Our target is an ADF-H domain-containing protein from a flowering plant. Its site combines aromatic and aliphatic side chains with scattered charges, spread over helices, strands and loops.

Here is the target: MAMAFKMATASMWVTDECKNSFMEMKWKKVHRYIVFKIDERSQMLTVDKVGGAGECYGDLAAALPEDGCRYAVFDFDFITVDNCRKSKIFFIAWAPSGSRIRDKILYATSKDGLRKALDGIHYELQATDPTEMGFDVIKDRVK

And here is the starting minibinder, 65 residues long: QLEYELRMKKENLENLKYLRRFLIRKIAQTESSEKKAEYKRQLAEKIAEIAQTEREIAELEAALQ

Structure prediction before any mutation:
């Protein structure tokens, strides 16, 4: 029964794939963003899409459905006034107006579990449409 | 690192254009005059930001010549 491993609890919300993909984004800079989805059937958080190094913030925005909730992380790279390259990781809770109320509740109540499993998030955004997560919103949050 | 700045400006521009398209669609779909006016205000902001960003891109591209 090792593979049944801890089916017993909702503590299985976050898969190793979510954690490993996030660490690859932080360390290797090969992922610009990651989109996560709840699989209601298994009650697990899974990776829906991984954005490659050549993708941009607009690709992330386009990957978020108008009729479904998601979570996302985005690695924002910038150069400071003293010419140092820095990175800030944003967590985005996507809950669009066109999504079902039950999904909105499920994603709202599951958010903290994912946040705690993903060590090193600097900022969080809540967005119900693309204007609430514009690139300028991201830039304005960075200090 | 002018090349890095250029990439960031292009990334912002693509997002701004996506937001412009979204706002145009919302204006067409929205019947509430108050909500429509807010979308129009945001649209005007995005149009101005697009124009500024395009100028900045042109300057960076010339500097990379």
């Amino acid at each position: 029964m090792a593979m049944a491993f801890k089916m017993a609890t909702a503590s299985m919300w976050v898969t190793d794939e979510c954690k490993n993909s996030f660490m690859e984004m932080k360390w290797k800079k090969v992922h610009r963003y990651i989109v996560f989805k709840i699989d209601e059937r298994s009650q697990m958080l899974t990776v829906d899409k991984v954005g490659g190094a050549g993708e941009c913030y607009g690709d992330l925005a386009a990957a978020l459905p108008e009729d479904g909730c998601r979570y996302a992380v985005f690695d924002f790279d910038f150069i400071t006034v003293d010419n140092c390259r820095k990175s800030k990781i944003f967590f985005i809770a996507w809950a669009p107006s066109g999504s079902r109320i039950r999904d909105k509740i499920l994603y709202a109540t599951s958010k903290d579990g994912l946040r705690k499993a993903l060590d090193g998030i600097h900022y969080e955004l809540q967005a119900t449409d693309p204007t609430e997560m514009g690139f300028d919103v991201i830039k304005d949050r960075v200090k | 690192q002018l090349e890095y700045e250029l990439r960031m400006k292009k990334e912002n521009l693509e997002n701004l254009k996506y937001l412009r398209r979204f706002l145009i669609r919302k204006i067409a779909q929205t019947e509430s005059s108050e909500k429509k006016a807010e979308y129009k205000r945001q649209l005007a902001e995005k149009i101005a930001e697009i124009a500024q960003t395009e100028r900045e891109i042109a300057e960076l591209e010339a500097a990379l010549q």

All structures and outcomes were computed rather than measured, with each effect judged by comparing predicted interfaces.

## Step 1: N15E/L23H

Here was the call for N15E/L23H: predicted binding was down. On the binder's first helix, Asn15 had lain against target Phe135 and hydrogen-bonded to its backbone, while Leu23 had met target Thr131. The variant could not be placed reliably, so we cannot tell what the new side chains did.

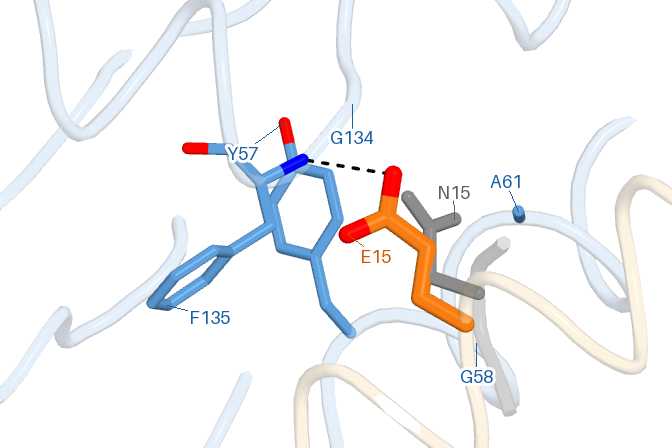
N15E is shown with the old side chain gray, the new one orange, and target residues, including Tyr57, Gly134 and Phe135, blue. The close-ups each come from a single predicted structure, whose polar contacts are dashed; some don't hold up in repeat predictions, and the text doesn't count them.

## Step 2: Y4W/R7D/K46N/E49N

Y4W/R7D/K46N/E49N was predicted to render the binder less potent than the start. Binder Tyr4 had covered target Phe78 and Ile79, and Lys46, on the second helix, had paired with target Asp136. Binder Arg7 and Glu49 had both faced like charges, but any relief was apparently outweighed, and the binding mode became uncertain.

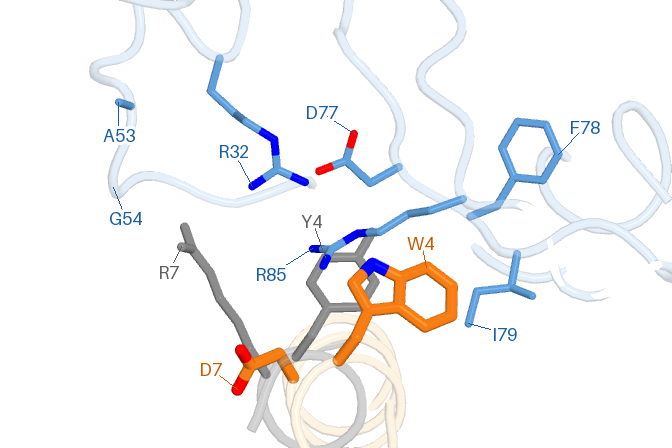
Y4W and R7D appear with target Arg32, Asp77, Phe78 and Ile79.

## Step 3: E11A/L19F/L23S/R25W

Taken as a whole, E11A/L19F/L23S/R25W was expected to bind far less tightly than the start. It removed the binder's salt bridges from Glu11 to target Arg32 and from Arg25 to target Glu66, and replaced the leucines against target Thr131. No dependable complex emerged, and no single substitution can be blamed.

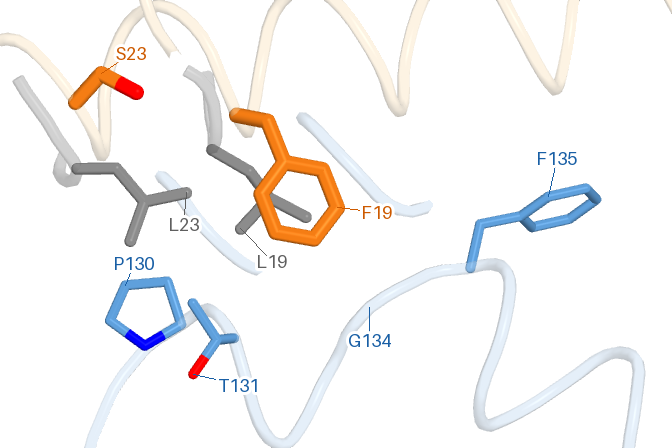
L19F and L23S appear near target Pro130 and Thr131.

## Step 4: N12E/Y18V

For N12E/Y18V, predicted binding was up, making this the best design so far. Binder Glu12 stayed against target Phe135 and added a salt bridge to target Lys139. Binder Tyr18 had rested on target Ala61 and Pro130; the smaller valine settled against target Gly58 and Ala61. Either the charge pair or a snugger fit could have helped.

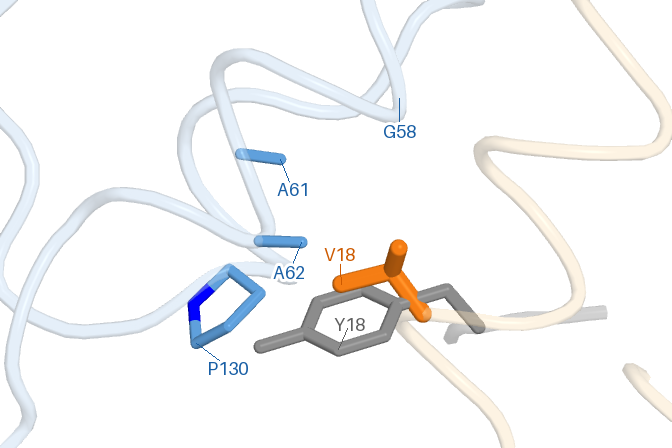
Y18V is drawn with target Gly58, Ala61, Ala62 and Pro130.

## Step 5: E11R

E11R left the binder far less potent, by prediction, than the step 4 design. Binder Glu11 had paired with target Arg32 and hydrogen-bonded to the backbone of target Tyr57. Reversing the charge probably turned attraction into repulsion, although the resulting structure was too uncertain to show it.

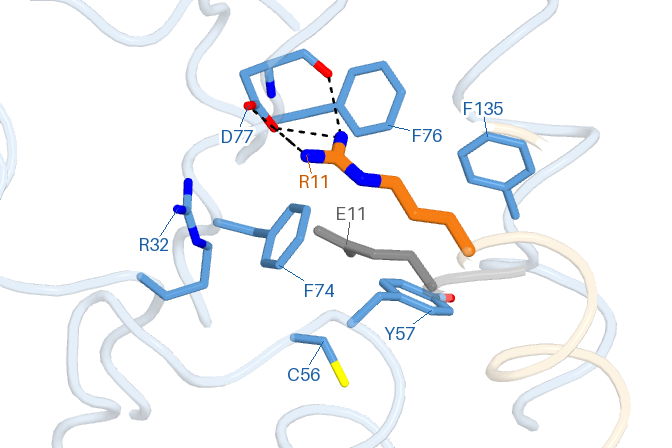
E11R appears among target Arg32, Cys56, Tyr57 and Phe135.

## Step 6: Y4N/R7Y/Q29R/K46R

The Y4N/R7Y/Q29R/K46R variant was expected to bind less tightly than the best design so far. Binder Tyr7 hydrogen-bonded to target Arg32, binder Arg29 paired with target Glu66, and position 46 stayed unengaged. But binder Asn4 lost the tyrosine's contact with target Phe78 and its hydrogen bond to the target's Ile79 backbone, perhaps outweighing those gains.

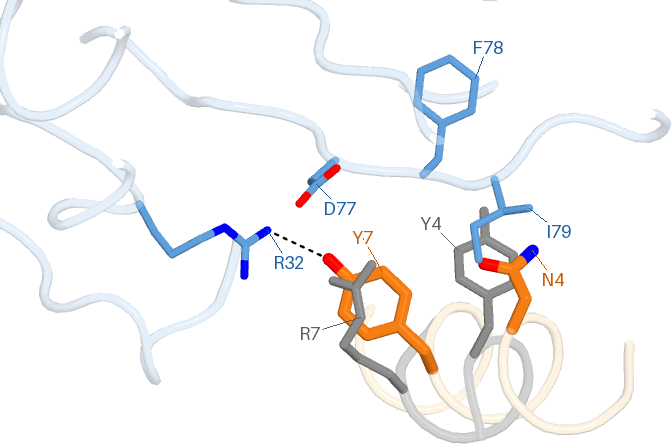
Y4N and R7Y are shown with target Arg32, Asp77, Phe78 and Ile79.

## Step 7: Q1N

The call for Q1N was that predicted binding rose, and it was carried forward. At the binder's N-terminus, glutamine had found no lasting partner, and asparagine only grazed target Ile79. So faint a contact hardly explains the gain.

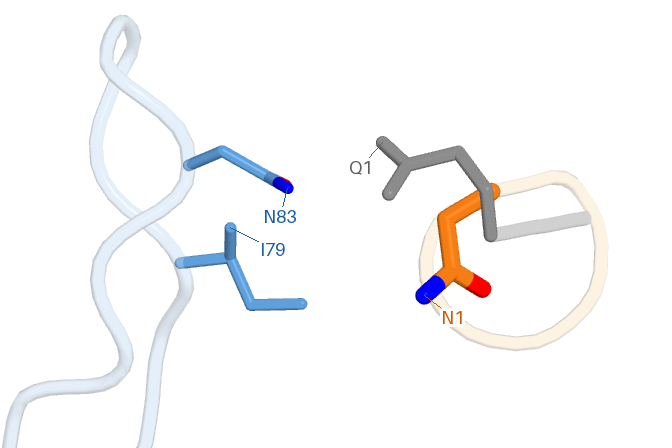
Q1N appears with target Ile79 and Asn83.

## Step 8: E14S

E14S was predicted to make the binder more potent still, and it too was kept. Binder Glu14 had leaned on target Cys56, whereas serine just brushed target Cys56, Gly58 and Asp59. A small, neutral side chain may sit more comfortably beside that acidic stretch.

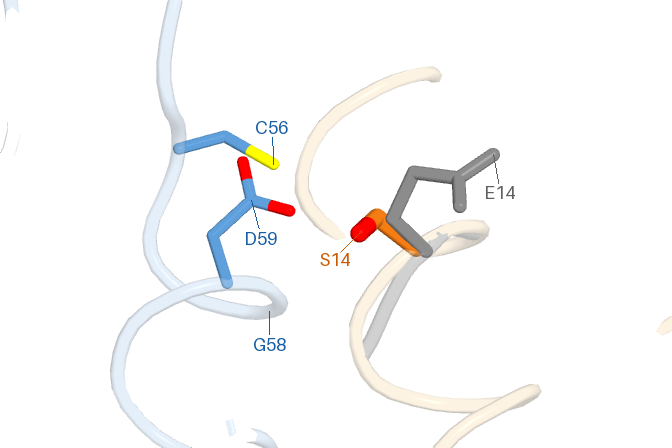
E14S is drawn beside target Cys56, Gly58 and Asp59.

## Step 9: Y4E/R7E/S14A/Q42W

Taken together, Y4E/R7E/S14A/Q42W gave far weaker predicted binding than the step 8 design, with no trustworthy placement. The binder lost the Tyr4 ring over target Phe78 and the Arg7 hydrogen bond to the target's Asp77 backbone. New glutamates near that aspartate may have been repelled, though the substitutions at the lightly engaged positions 14 and 42 could also have mattered.

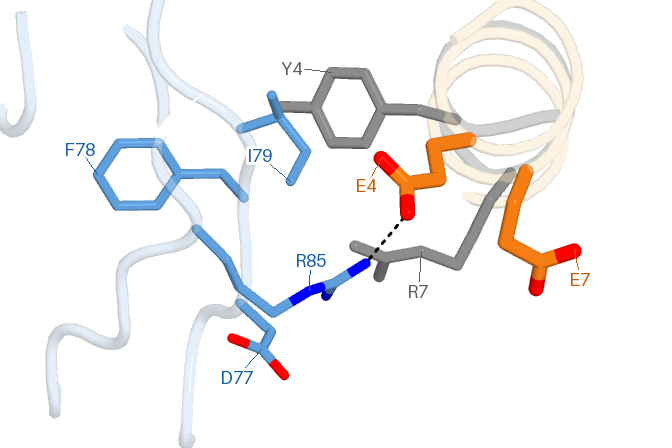
Y4E and R7E appear with target Asp77, Phe78, Ile79 and Arg85.

## Step 10: E12N/Q29R

For E12N/Q29R, computed binding was about flat, and the step 8 design stayed. Binder position 12 traded its salt bridge with target Lys139 for contact with target Phe135. Binder Arg29 paired with target Glu66, which glutamine had scarcely reached. These effects may have cancelled, or both may have been small.

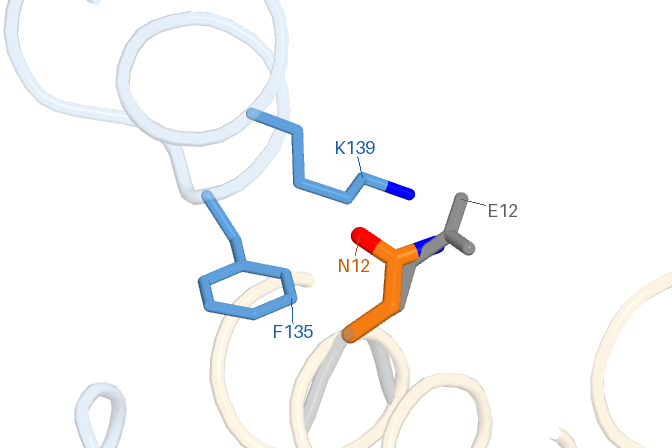
E12N is shown with target Phe135 and Lys139.

## Step 11: Y4W/R21D/F22H/R25K

Y4W/R21D/F22H/R25K left the binder about equally potent in the prediction and was not adopted. Binder Trp4 lost a backbone hydrogen bond but spread across target Asp77, Phe78, Ile79 and Arg85, suggesting that another aromatic could serve. Further along the binder, Asp21 had no stable partner, His22 let go of target Thr131, and Lys25 preserved the salt bridge to target Glu66.

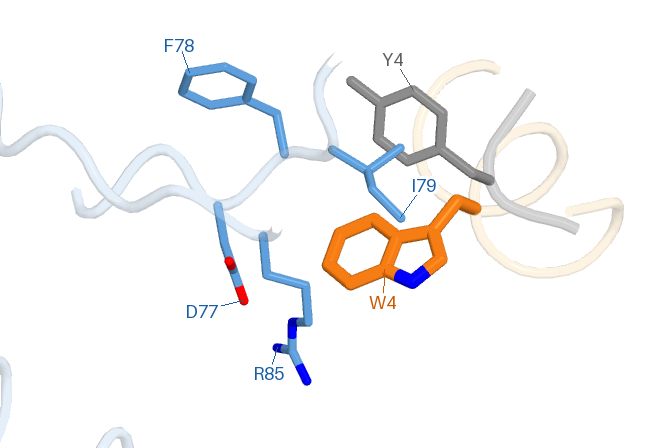
Y4W appears beside target Asp77, Phe78, Ile79 and Arg85.

## Step 12: Y4V

Taken alone, Y4V was expected to bind less tightly than the best design so far. Valine still met target Ile79, but lost the hydrogen bond to its backbone and the contact with target Phe78. This target strand seemed to prefer the reach and broad face of a ring.

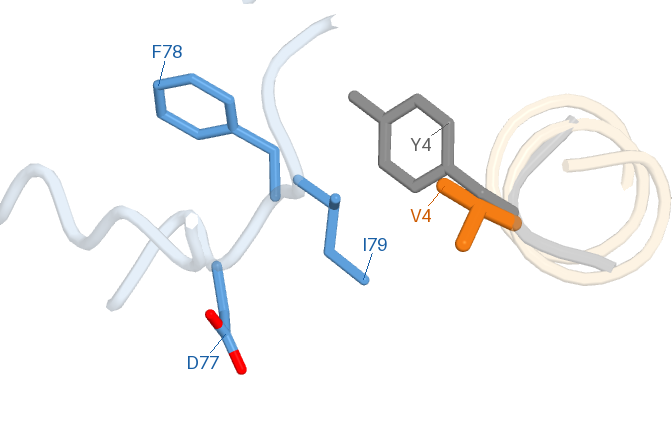
Y4V is drawn with target Asp77, Phe78 and Ile79.

## Step 13: E11D/E12N/L23W/Q29R

Here was the call for E11D/E12N/L23W/Q29R: predicted binding was up, and all four were carried forward. The binder's shorter Asp11 retained the bonds to target Arg32 and the Tyr57 backbone, and now nestled against that tyrosine. Binder Trp23 reached target Thr131, which leucine no longer did. The other two substitutions made the same contacts as in step 10, where together they were neutral, so the gain plausibly came from E11D, L23W or both.

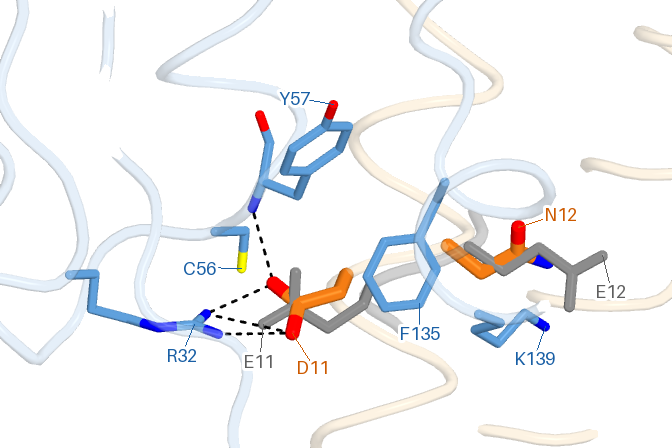
E11D and E12N appear with target Arg32, Tyr57, Phe135 and Lys139.

## Step 14: D11L

D11L was predicted to render the binder far less potent than the step 13 design. Leucine still touched target Phe135, but could supply neither the salt bridge to target Arg32 nor the hydrogen bond to target Tyr57. Since leucine and aspartate branch alike, the missing carboxylate was the likely cause.

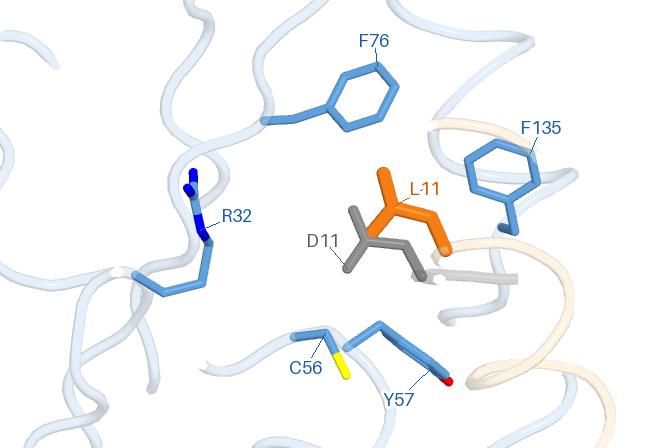
D11L is shown among target Arg32, Tyr57, Phe76 and Phe135.

## Step 15: Y4Q/D11L

The Y4Q/D11L variant was expected to bind far less tightly than the best design so far. Binder Leu11 met target Cys56 and Phe135 without the acid's polar bonds, and binder Gln4 only skimmed target Phe78 and Ile79. D11L was already very costly alone, so the share due to Y4Q was unclear.

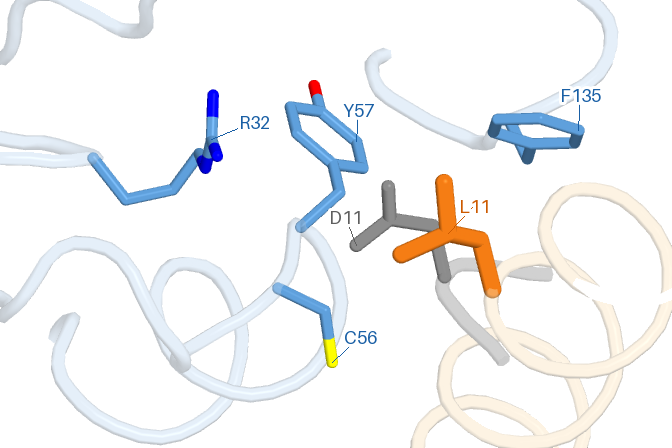
D11L appears with target Arg32, Cys56, Tyr57 and Phe135.

## Step 16: N15F

For N15F, modelled binding was down from the step 13 design. The ring found new neighbours in target Ala61, Pro130 and Met133, but lost asparagine's hold on target Phe135, including the backbone hydrogen bond. Extra nonpolar contact apparently could not replace a well-placed amide.

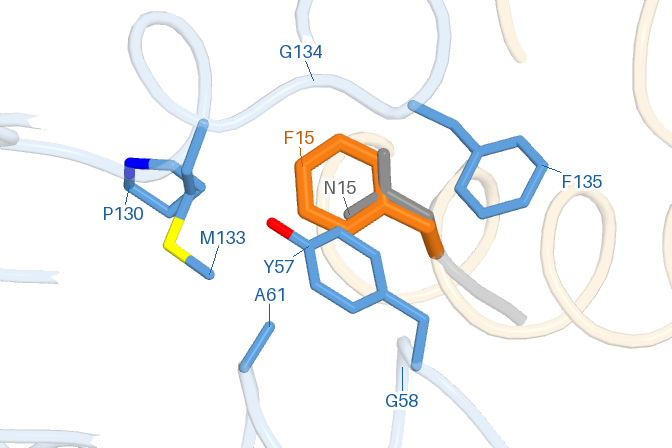
N15F is drawn with target Tyr57, Ala61, Pro130, Met133 and Phe135.

## Step 17: R25P

R25P made the binder less potent, by prediction, than the best design so far. Binder Arg25 and Arg29 had both paired with target Glu66, and neither bridge survived. Proline lacks a backbone amide hydrogen, so besides removing a charge it may have disturbed the helix.

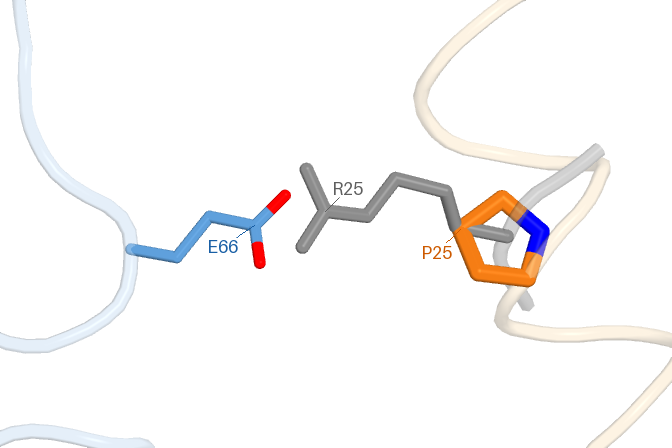
R25P appears with target Glu66.

## Step 18: N15K

Taken alone, N15K was expected to bind far less tightly than the step 13 design. Lysine kept contact with target Tyr57 but lost target Gly134 and Phe135, along with the hydrogen bond. Binder Met8 also moved off target Phe76, Phe135 and Lys139 onto Phe78 and Ile79, suggesting that the long, charged side chain shifted the helix.

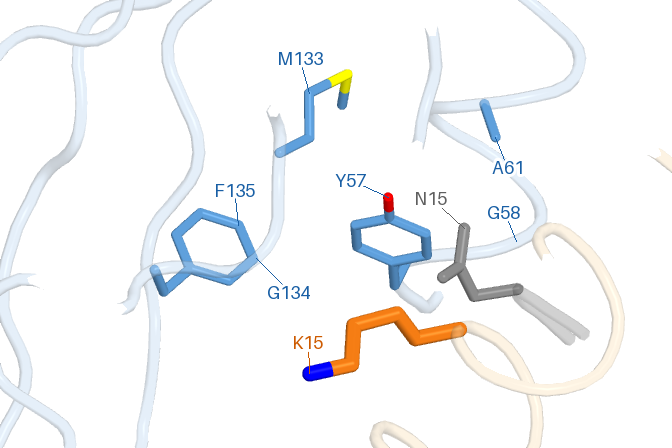
N15K is shown with target Tyr57, Gly134 and Phe135.

## What the target wants

The best design overall came from step 13, with far better predicted binding than the start. It carried Q1N/E11D/E14S/Y18V/L23W/Q29R, position 12 having returned to asparagine.

Here is its sequence: NLEYELRMKKDNLSNLKVLRRFWIRKIARTESSEKKAEYKRQLAEKIAEIAQTEREIAELEAALQ

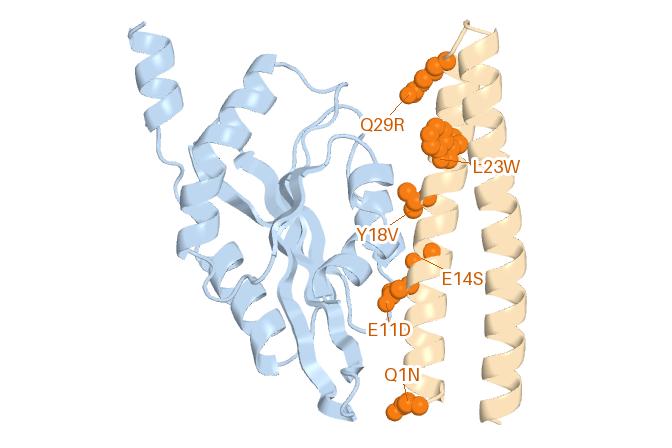
The whole final complex shows the target in pale blue and the binder in pale orange, with side chains that differ from the start as orange spheres.

The binder's first helix carried the interface. The predictions most clearly favored an acid at position 11, facing target Arg32 and the Tyr57 backbone, and asparagine at 15, bonded to the target's Phe135 backbone. They also favored an aromatic at 4 over target Phe78 and Ile79, serine over glutamate at 14, and, for unclear reasons, asparagine at 1.

With less direct evidence, they favored positive charges at binder positions 25 and 29 beside target Glu66, a compact valine at 18, and tryptophan at 23. Binder Met8 supplied nonpolar contact with target Phe76 and Phe135, as binder Leu19 and Phe22 did with target Pro130 and Thr131.

What the predictions argued against in the binder was a basic or hydrophobic residue at 11, a bulky or charged one at 15, losing the ring at 4, and proline at 25.